# Fitting a nanobody to a PEP-utilising enzyme mobile domain

A lone glutamine offers its polar amide from a loop, in a site otherwise made largely of hydrophobic side chains. It belongs to our target, a PEP-utilising enzyme mobile domain-containing protein from the Terrabacteria group. The binder is a nanobody of 126 residues.

Target sequence: MPVRAEQQTGNTIKGLGASPGRVTATARVLRGPEDFGQMKQGDVLVAAITTPAWTPLFALAAAVVTDVGGPLSHSSIVAREYGVPAVLGTGVATHRIHSGDVITVDGSGGVVTLP

Starting nanobody: QVQLQESGGGLVMTGGSLRLSCAVSGRTSSVLLMAWFRQAPGKEREFVSGMLWDVNVTYSADSVKDRFTISRDKTKNTVYLQMNSLKPEDTAVYYCAAGTPEGYVRMDDEDTYDYWGQGTQVTVSS

Nothing here has been measured: the structures and all effects on binding are a model's predictions. Residues are numbered sequentially along each chain, not by an antibody scheme.

At the start, the binder's CDR1 and CDR2 loops lie against target F36, P56 and L60, while CDR3 meets target Q41 and the stretch from A59 to A62. Each mutant is made from the running best and compared with it.

## M107L

Would M107L give a stronger or weaker predicted binder? Far weaker. In CDR3, the binder's M107 rests against target L60 and hydrogen-bonds through its backbone to target Q41. With leucine, the model cannot place the nanobody reliably. Leucine is also hydrophobic, but it is shorter and branched, so its shape may fit poorly in this version of the loop.

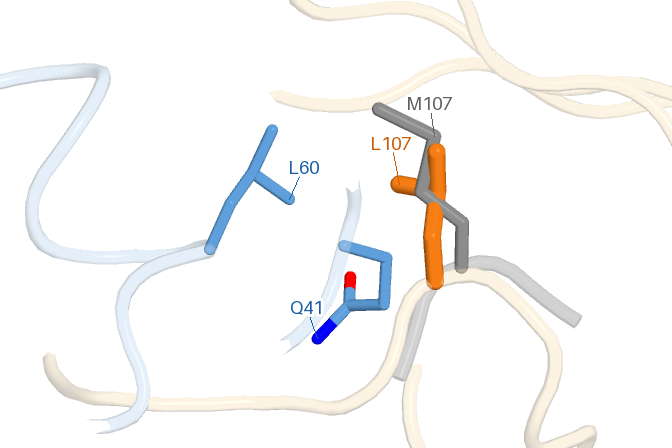
M107L beside target Q41 and L60, with the old side chain in gray, the new one in orange and target residues in blue. Only one of the repeated predictions is pictured each time, with dashes for its possible hydrogen bonds; the text goes by what most predictions agree on, which may be fewer bonds.

## L33M

How would you characterise the outcome of L33M? Predicted binding is about unchanged. The binder's L33, in CDR1, only grazes target L60, and methionine brushes target A59 and L60 just as lightly. Neither side chain buries much against the target, and the mutation is not kept.

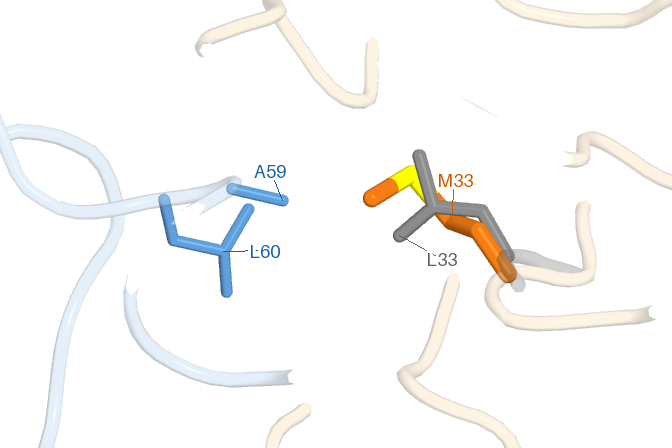
L33M with target A59 and L60.

## L32F

In which direction does L32F push predicted binding? Sharply downward. The binder's L32, also in CDR1, sits against the ring of target P56, and the phenylalanine mutant has no dependable docked position. An aromatic ring can pair well with proline, but this one may need more room than the spot allows.

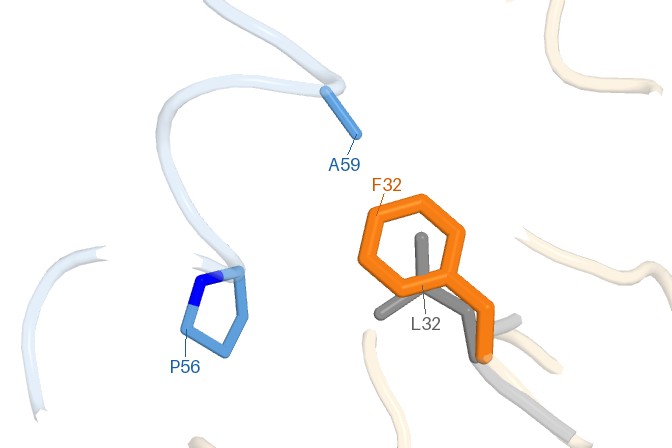
L32F laid onto the earlier design's pose, with target P56 and A59.

## M107F

What happens to predicted affinity with M107F? It falls steeply. Where methionine lies against target L60 with its backbone bonded to target Q41, phenylalanine yields no trustworthy complex. A rigid ring plausibly cannot follow the path of the flexible chain it replaces.

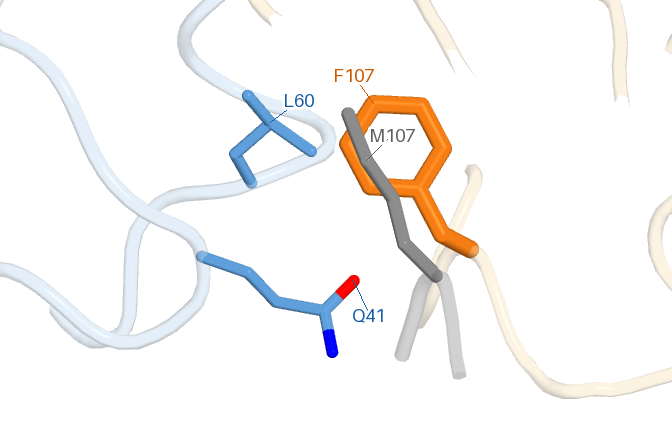
M107F with target Q41 and L60.

## V57S

If V57S is made, should we expect a stronger or weaker binder? Much weaker, the model predicts. The binder's V57, in CDR2, leans on target F36, and with serine the binding mode becomes uncertain. A small hydroxyl side chain is probably a poor substitute for valine's methyl groups beside that ring. The starting design remains the running best.

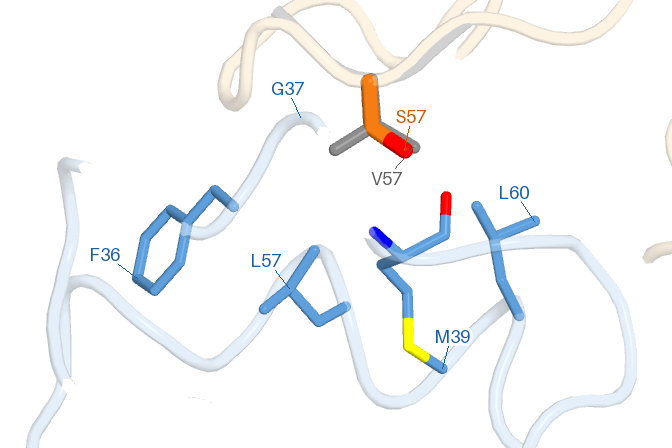
V57S laid onto the earlier design's pose, with target F36, G37, M39, L57 and L60.

## Y104K+M107L+T112I

What is the outcome of Y104K+M107L+T112I? Predicted binding improves, and all three CDR3 mutations enter the running best.

The binder's Y104 presses against target L60, A61 and A62, whereas lysine only skims target A59, A61, A62, Y82 and V84. Binder L107 keeps methionine's backbone bond to target Q41 and its contact with target L60. Position 112 has no lasting contact before or after. Nearby, binder V105 now nestles against target A59.

No single mutation can take the credit. Still, M107L is very damaging alone and acceptable in this company, which suggests that the rest of the loop affects what fits at 107.

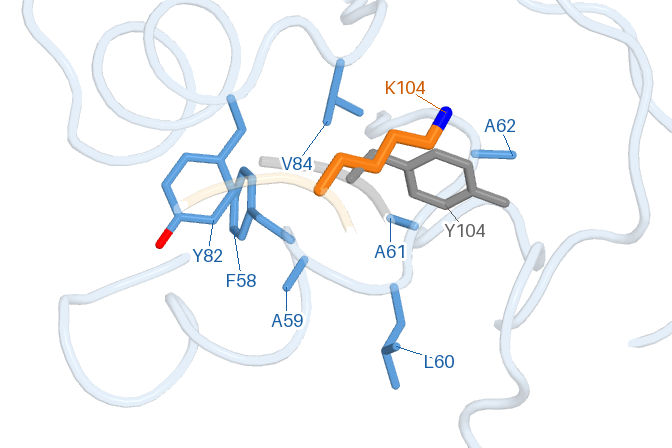
Y104K with target F58, A59, L60, A61, A62, Y82 and V84.

## R106N

Which way does R106N move predicted binding? Downward. The binder's R106, in CDR3, lies along target Q41, which asparagine hardly reaches. Arginine's long chain offers packing surface as well as charge, and losing that surface may be the cost here.

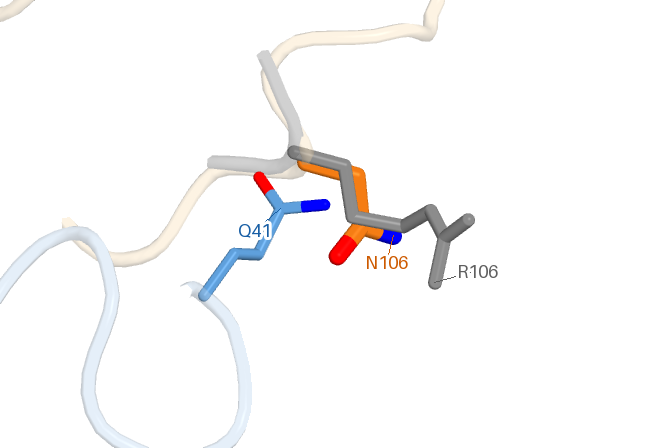
R106N with target Q41.

## L107H

How does predicted affinity respond to L107H? It drops a long way. The binder's L107 touches target L60 and bonds through its backbone to target Q41, but the histidine mutant finds no convincing placement. A polar ring is probably a poor partner for the target's leucine. Both rings tried at 107 fare badly, though in different backgrounds.

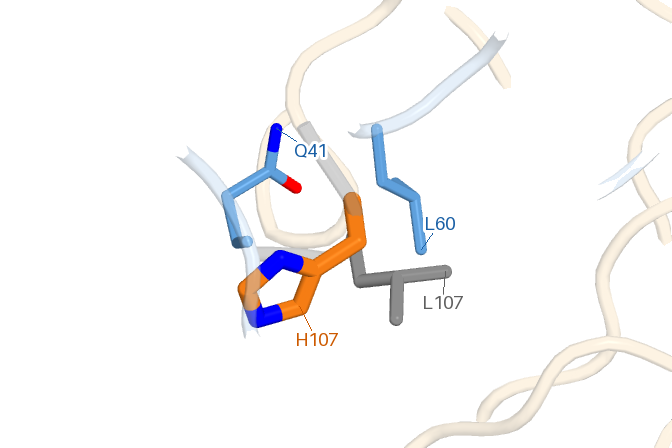
L107H with target Q41 and L60.

## V105L

Does V105L make the predicted binder stronger or weaker? Weaker. The binder's V105, in CDR3, sits against target A59 and shares a backbone-to-backbone hydrogen bond with it. Leucine preserves both and also reaches target L60, so the contacts do not explain the loss. Touching more of the target does not guarantee a better design.

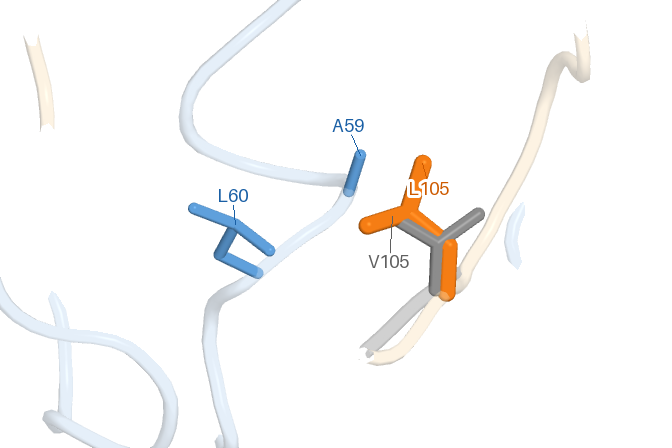
V105L with target A59 and L60.

## V105E

How does binding fare with V105E? It is severely impaired in the prediction. Valine's close fit against target A59 gives way to a complex the model cannot settle on. Glutamate would bring a charge up to the nonpolar side chains of target A59 and L60, probably shedding water with nothing to compensate.

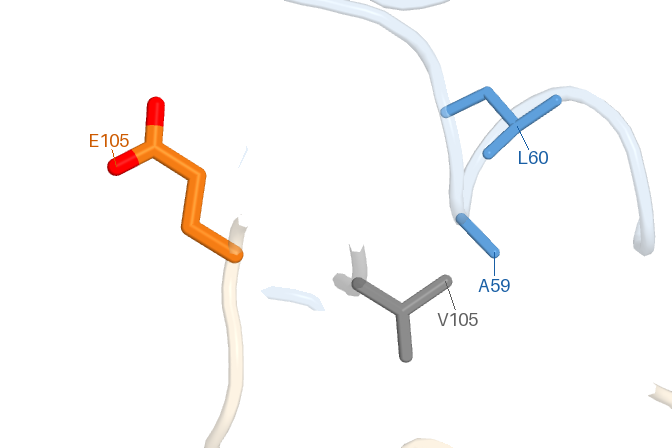
V105E laid onto the earlier design's pose, with target A59 and L60.

## R106S

Where does R106S send predicted binding? Down. Serine makes only glancing contact with target Q41, where the binder's arginine lies snugly. This echoes asparagine and suggests that polarity alone is not enough at 106 without the length to reach the target.

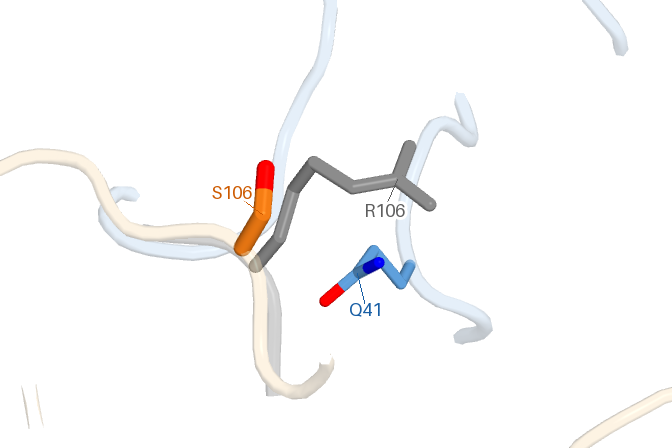
R106S with target Q41.

## D108E

What does D108E do to predicted affinity? It rises, and the mutation joins the running best. The binder's D108, in CDR3, scarcely meets target Q41, while glutamate forms a hydrogen bond with it. The charge is the same, so the likely explanation is the extra methylene, which can carry the carboxylate within range of the glutamine.

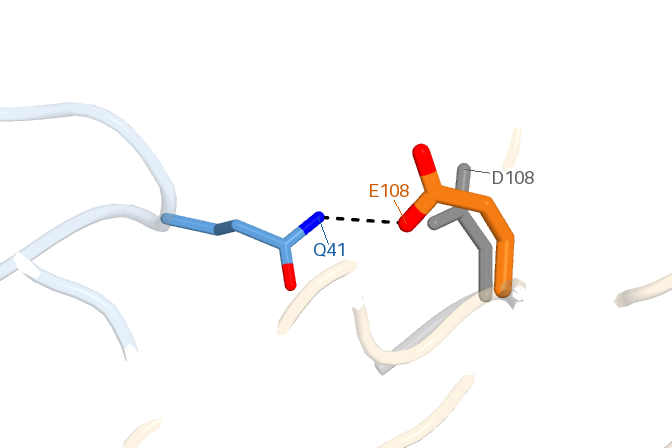
D108E with target Q41.

## G103P

Would you expect a stronger or weaker binder from G103P? The prediction is far weaker. The binder's G103, in CDR3, lightly brushes target A59 and Y82, and with proline no reliable arrangement emerges. Such faint contacts seem too small to account for the drop. Glycine allows backbone angles that proline forbids, so the mutation may distort the loop just ahead of its contact residues.

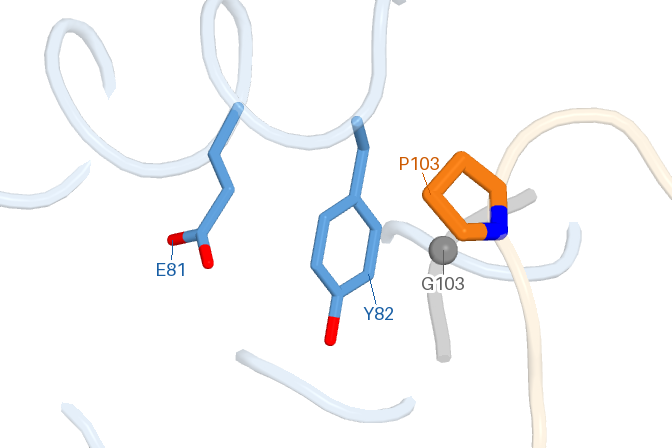
G103P laid onto the earlier design's pose, with target E81 and Y82.

## V105A

How would you describe the result of V105A? Predicted binding is impaired. Alanine retains the backbone hydrogen bond with target A59 but loses valine's packing there. Over in CDR2, binder V55 also loses its hold on target P56. With smaller, larger and charged replacements all doing worse, valine looks well matched to this spot.

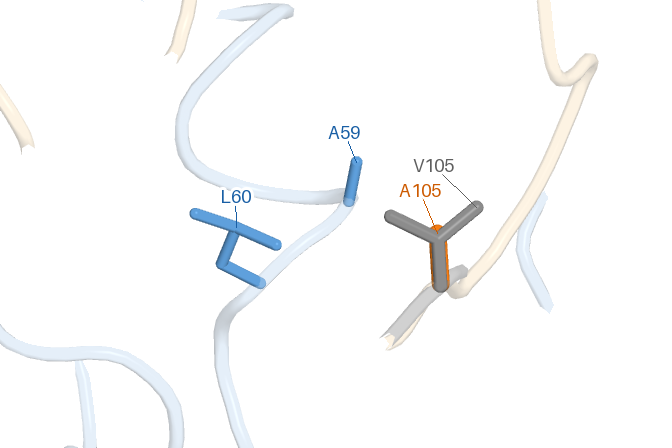
V105A with target A59 and L60.

## L33M on the current background

In which direction does L33M push predicted binding now? Upward, and it is carried forward. Neither leucine nor methionine at this CDR1 position keeps steady contact with the target, but binder K104 now settles against target V84.

The effect may be indirect, with methionine adjusting how CDR3 sits on the nanobody. That would fit the neutral result in the starting design, whose CDR3 is different and has tyrosine at 104.

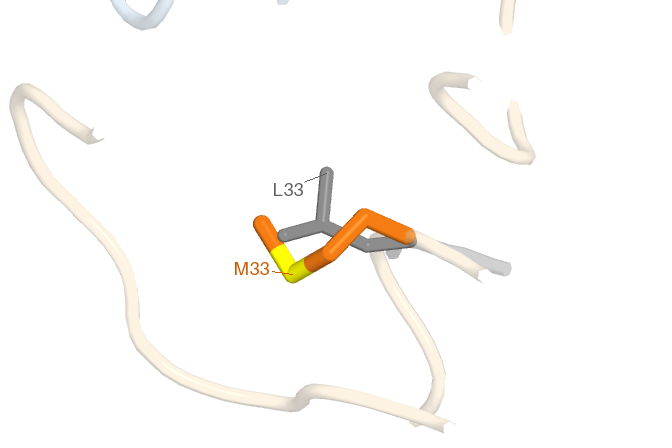
L33M, with no target residue close enough to be drawn.

## L52W+V55I+K104L

How does predicted affinity change with L52W+V55I+K104L? It falls heavily. In the running best, CDR2's L52 lies against target P56 and L60, its neighbour V55 against target F36 and P56, and CDR3's K104 against target V84. The mutant cannot be placed with any certainty. Crowding by tryptophan is a reasonable suspicion, but none of these mutations is tested alone, so the blame cannot be assigned.

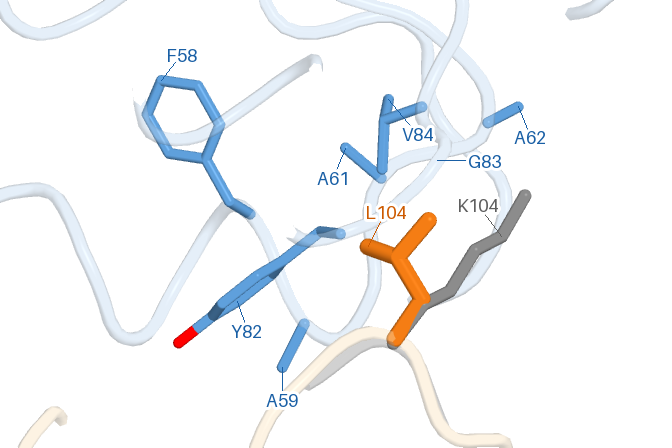
K104L laid onto the earlier design's pose, with target F58, A59, A61, A62, Y82, G83 and V84.

## Y59I

Is the predicted binder stronger or weaker with Y59I? Neither; it is comparable to before. The binder's Y59, in CDR2, rests against target Q41, and isoleucine does the same. The contact apparently needs neither the ring nor the hydroxyl. The running best keeps its tyrosine.

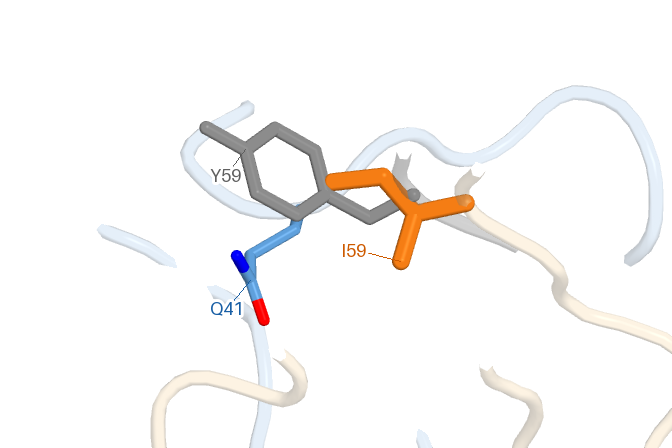
Y59I with target Q41.

## L33M+Y104K+M107L+D108E+T112I

The best design overall carries these five mutations. It is predicted to be a far better binder than the start, and its interface is modelled with confidence.

Final nanobody: QVQLQESGGGLVMTGGSLRLSCAVSGRTSSVLMMAWFRQAPGKEREFVSGMLWDVNVTYSADSVKDRFTISRDKTKNTVYLQMNSLKPEDTAVYYCAAGTPEGKVRLEDEDIYDYWGQGTQVTVSS

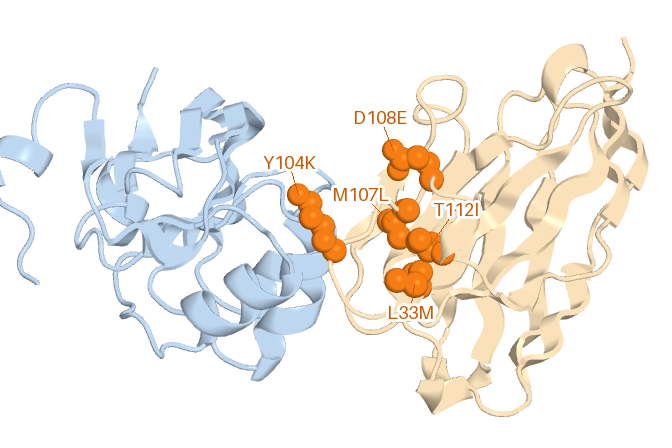
The whole final complex, with the target in pale blue, the binder in pale orange and side chains that differ from the start as orange spheres.

## What this target wants from a binder

The predictions favor modest aliphatic side chains over the target's hydrophobic patch. In the final complex, binder L52 covers target P56 and L60, binder V55 meets target F36 and P56, and binder V57, which starts out on target F36, lies against target M39 and L60. In CDR3, valine is the preferred residue at 105, where the backbone bonds to target A59. Leucine at 107 serves against target L60, though it succeeds only in designs that also carry K104 and I112.

Around target Q41, the predictions favor reach. Glutamate at binder position 108 adds a hydrogen bond alongside the one from the backbone of 107, and either tyrosine or isoleucine supplies packing from binder position 59. Arginine at 106 beats shorter polar residues, although it is not among the main contacts of the final complex. Binder K104 rests on target V84 once M33 is present, so a mutation that is neutral in one background can be worth another try.

The predictions disfavor rings at binder positions 32 and 107, serine at 57, glutamate at 105, proline at 103 and the combination L52W+V55I+K104L. They lean toward compact hydrophobic contacts on the patch, with polar side chains long enough to meet the glutamine.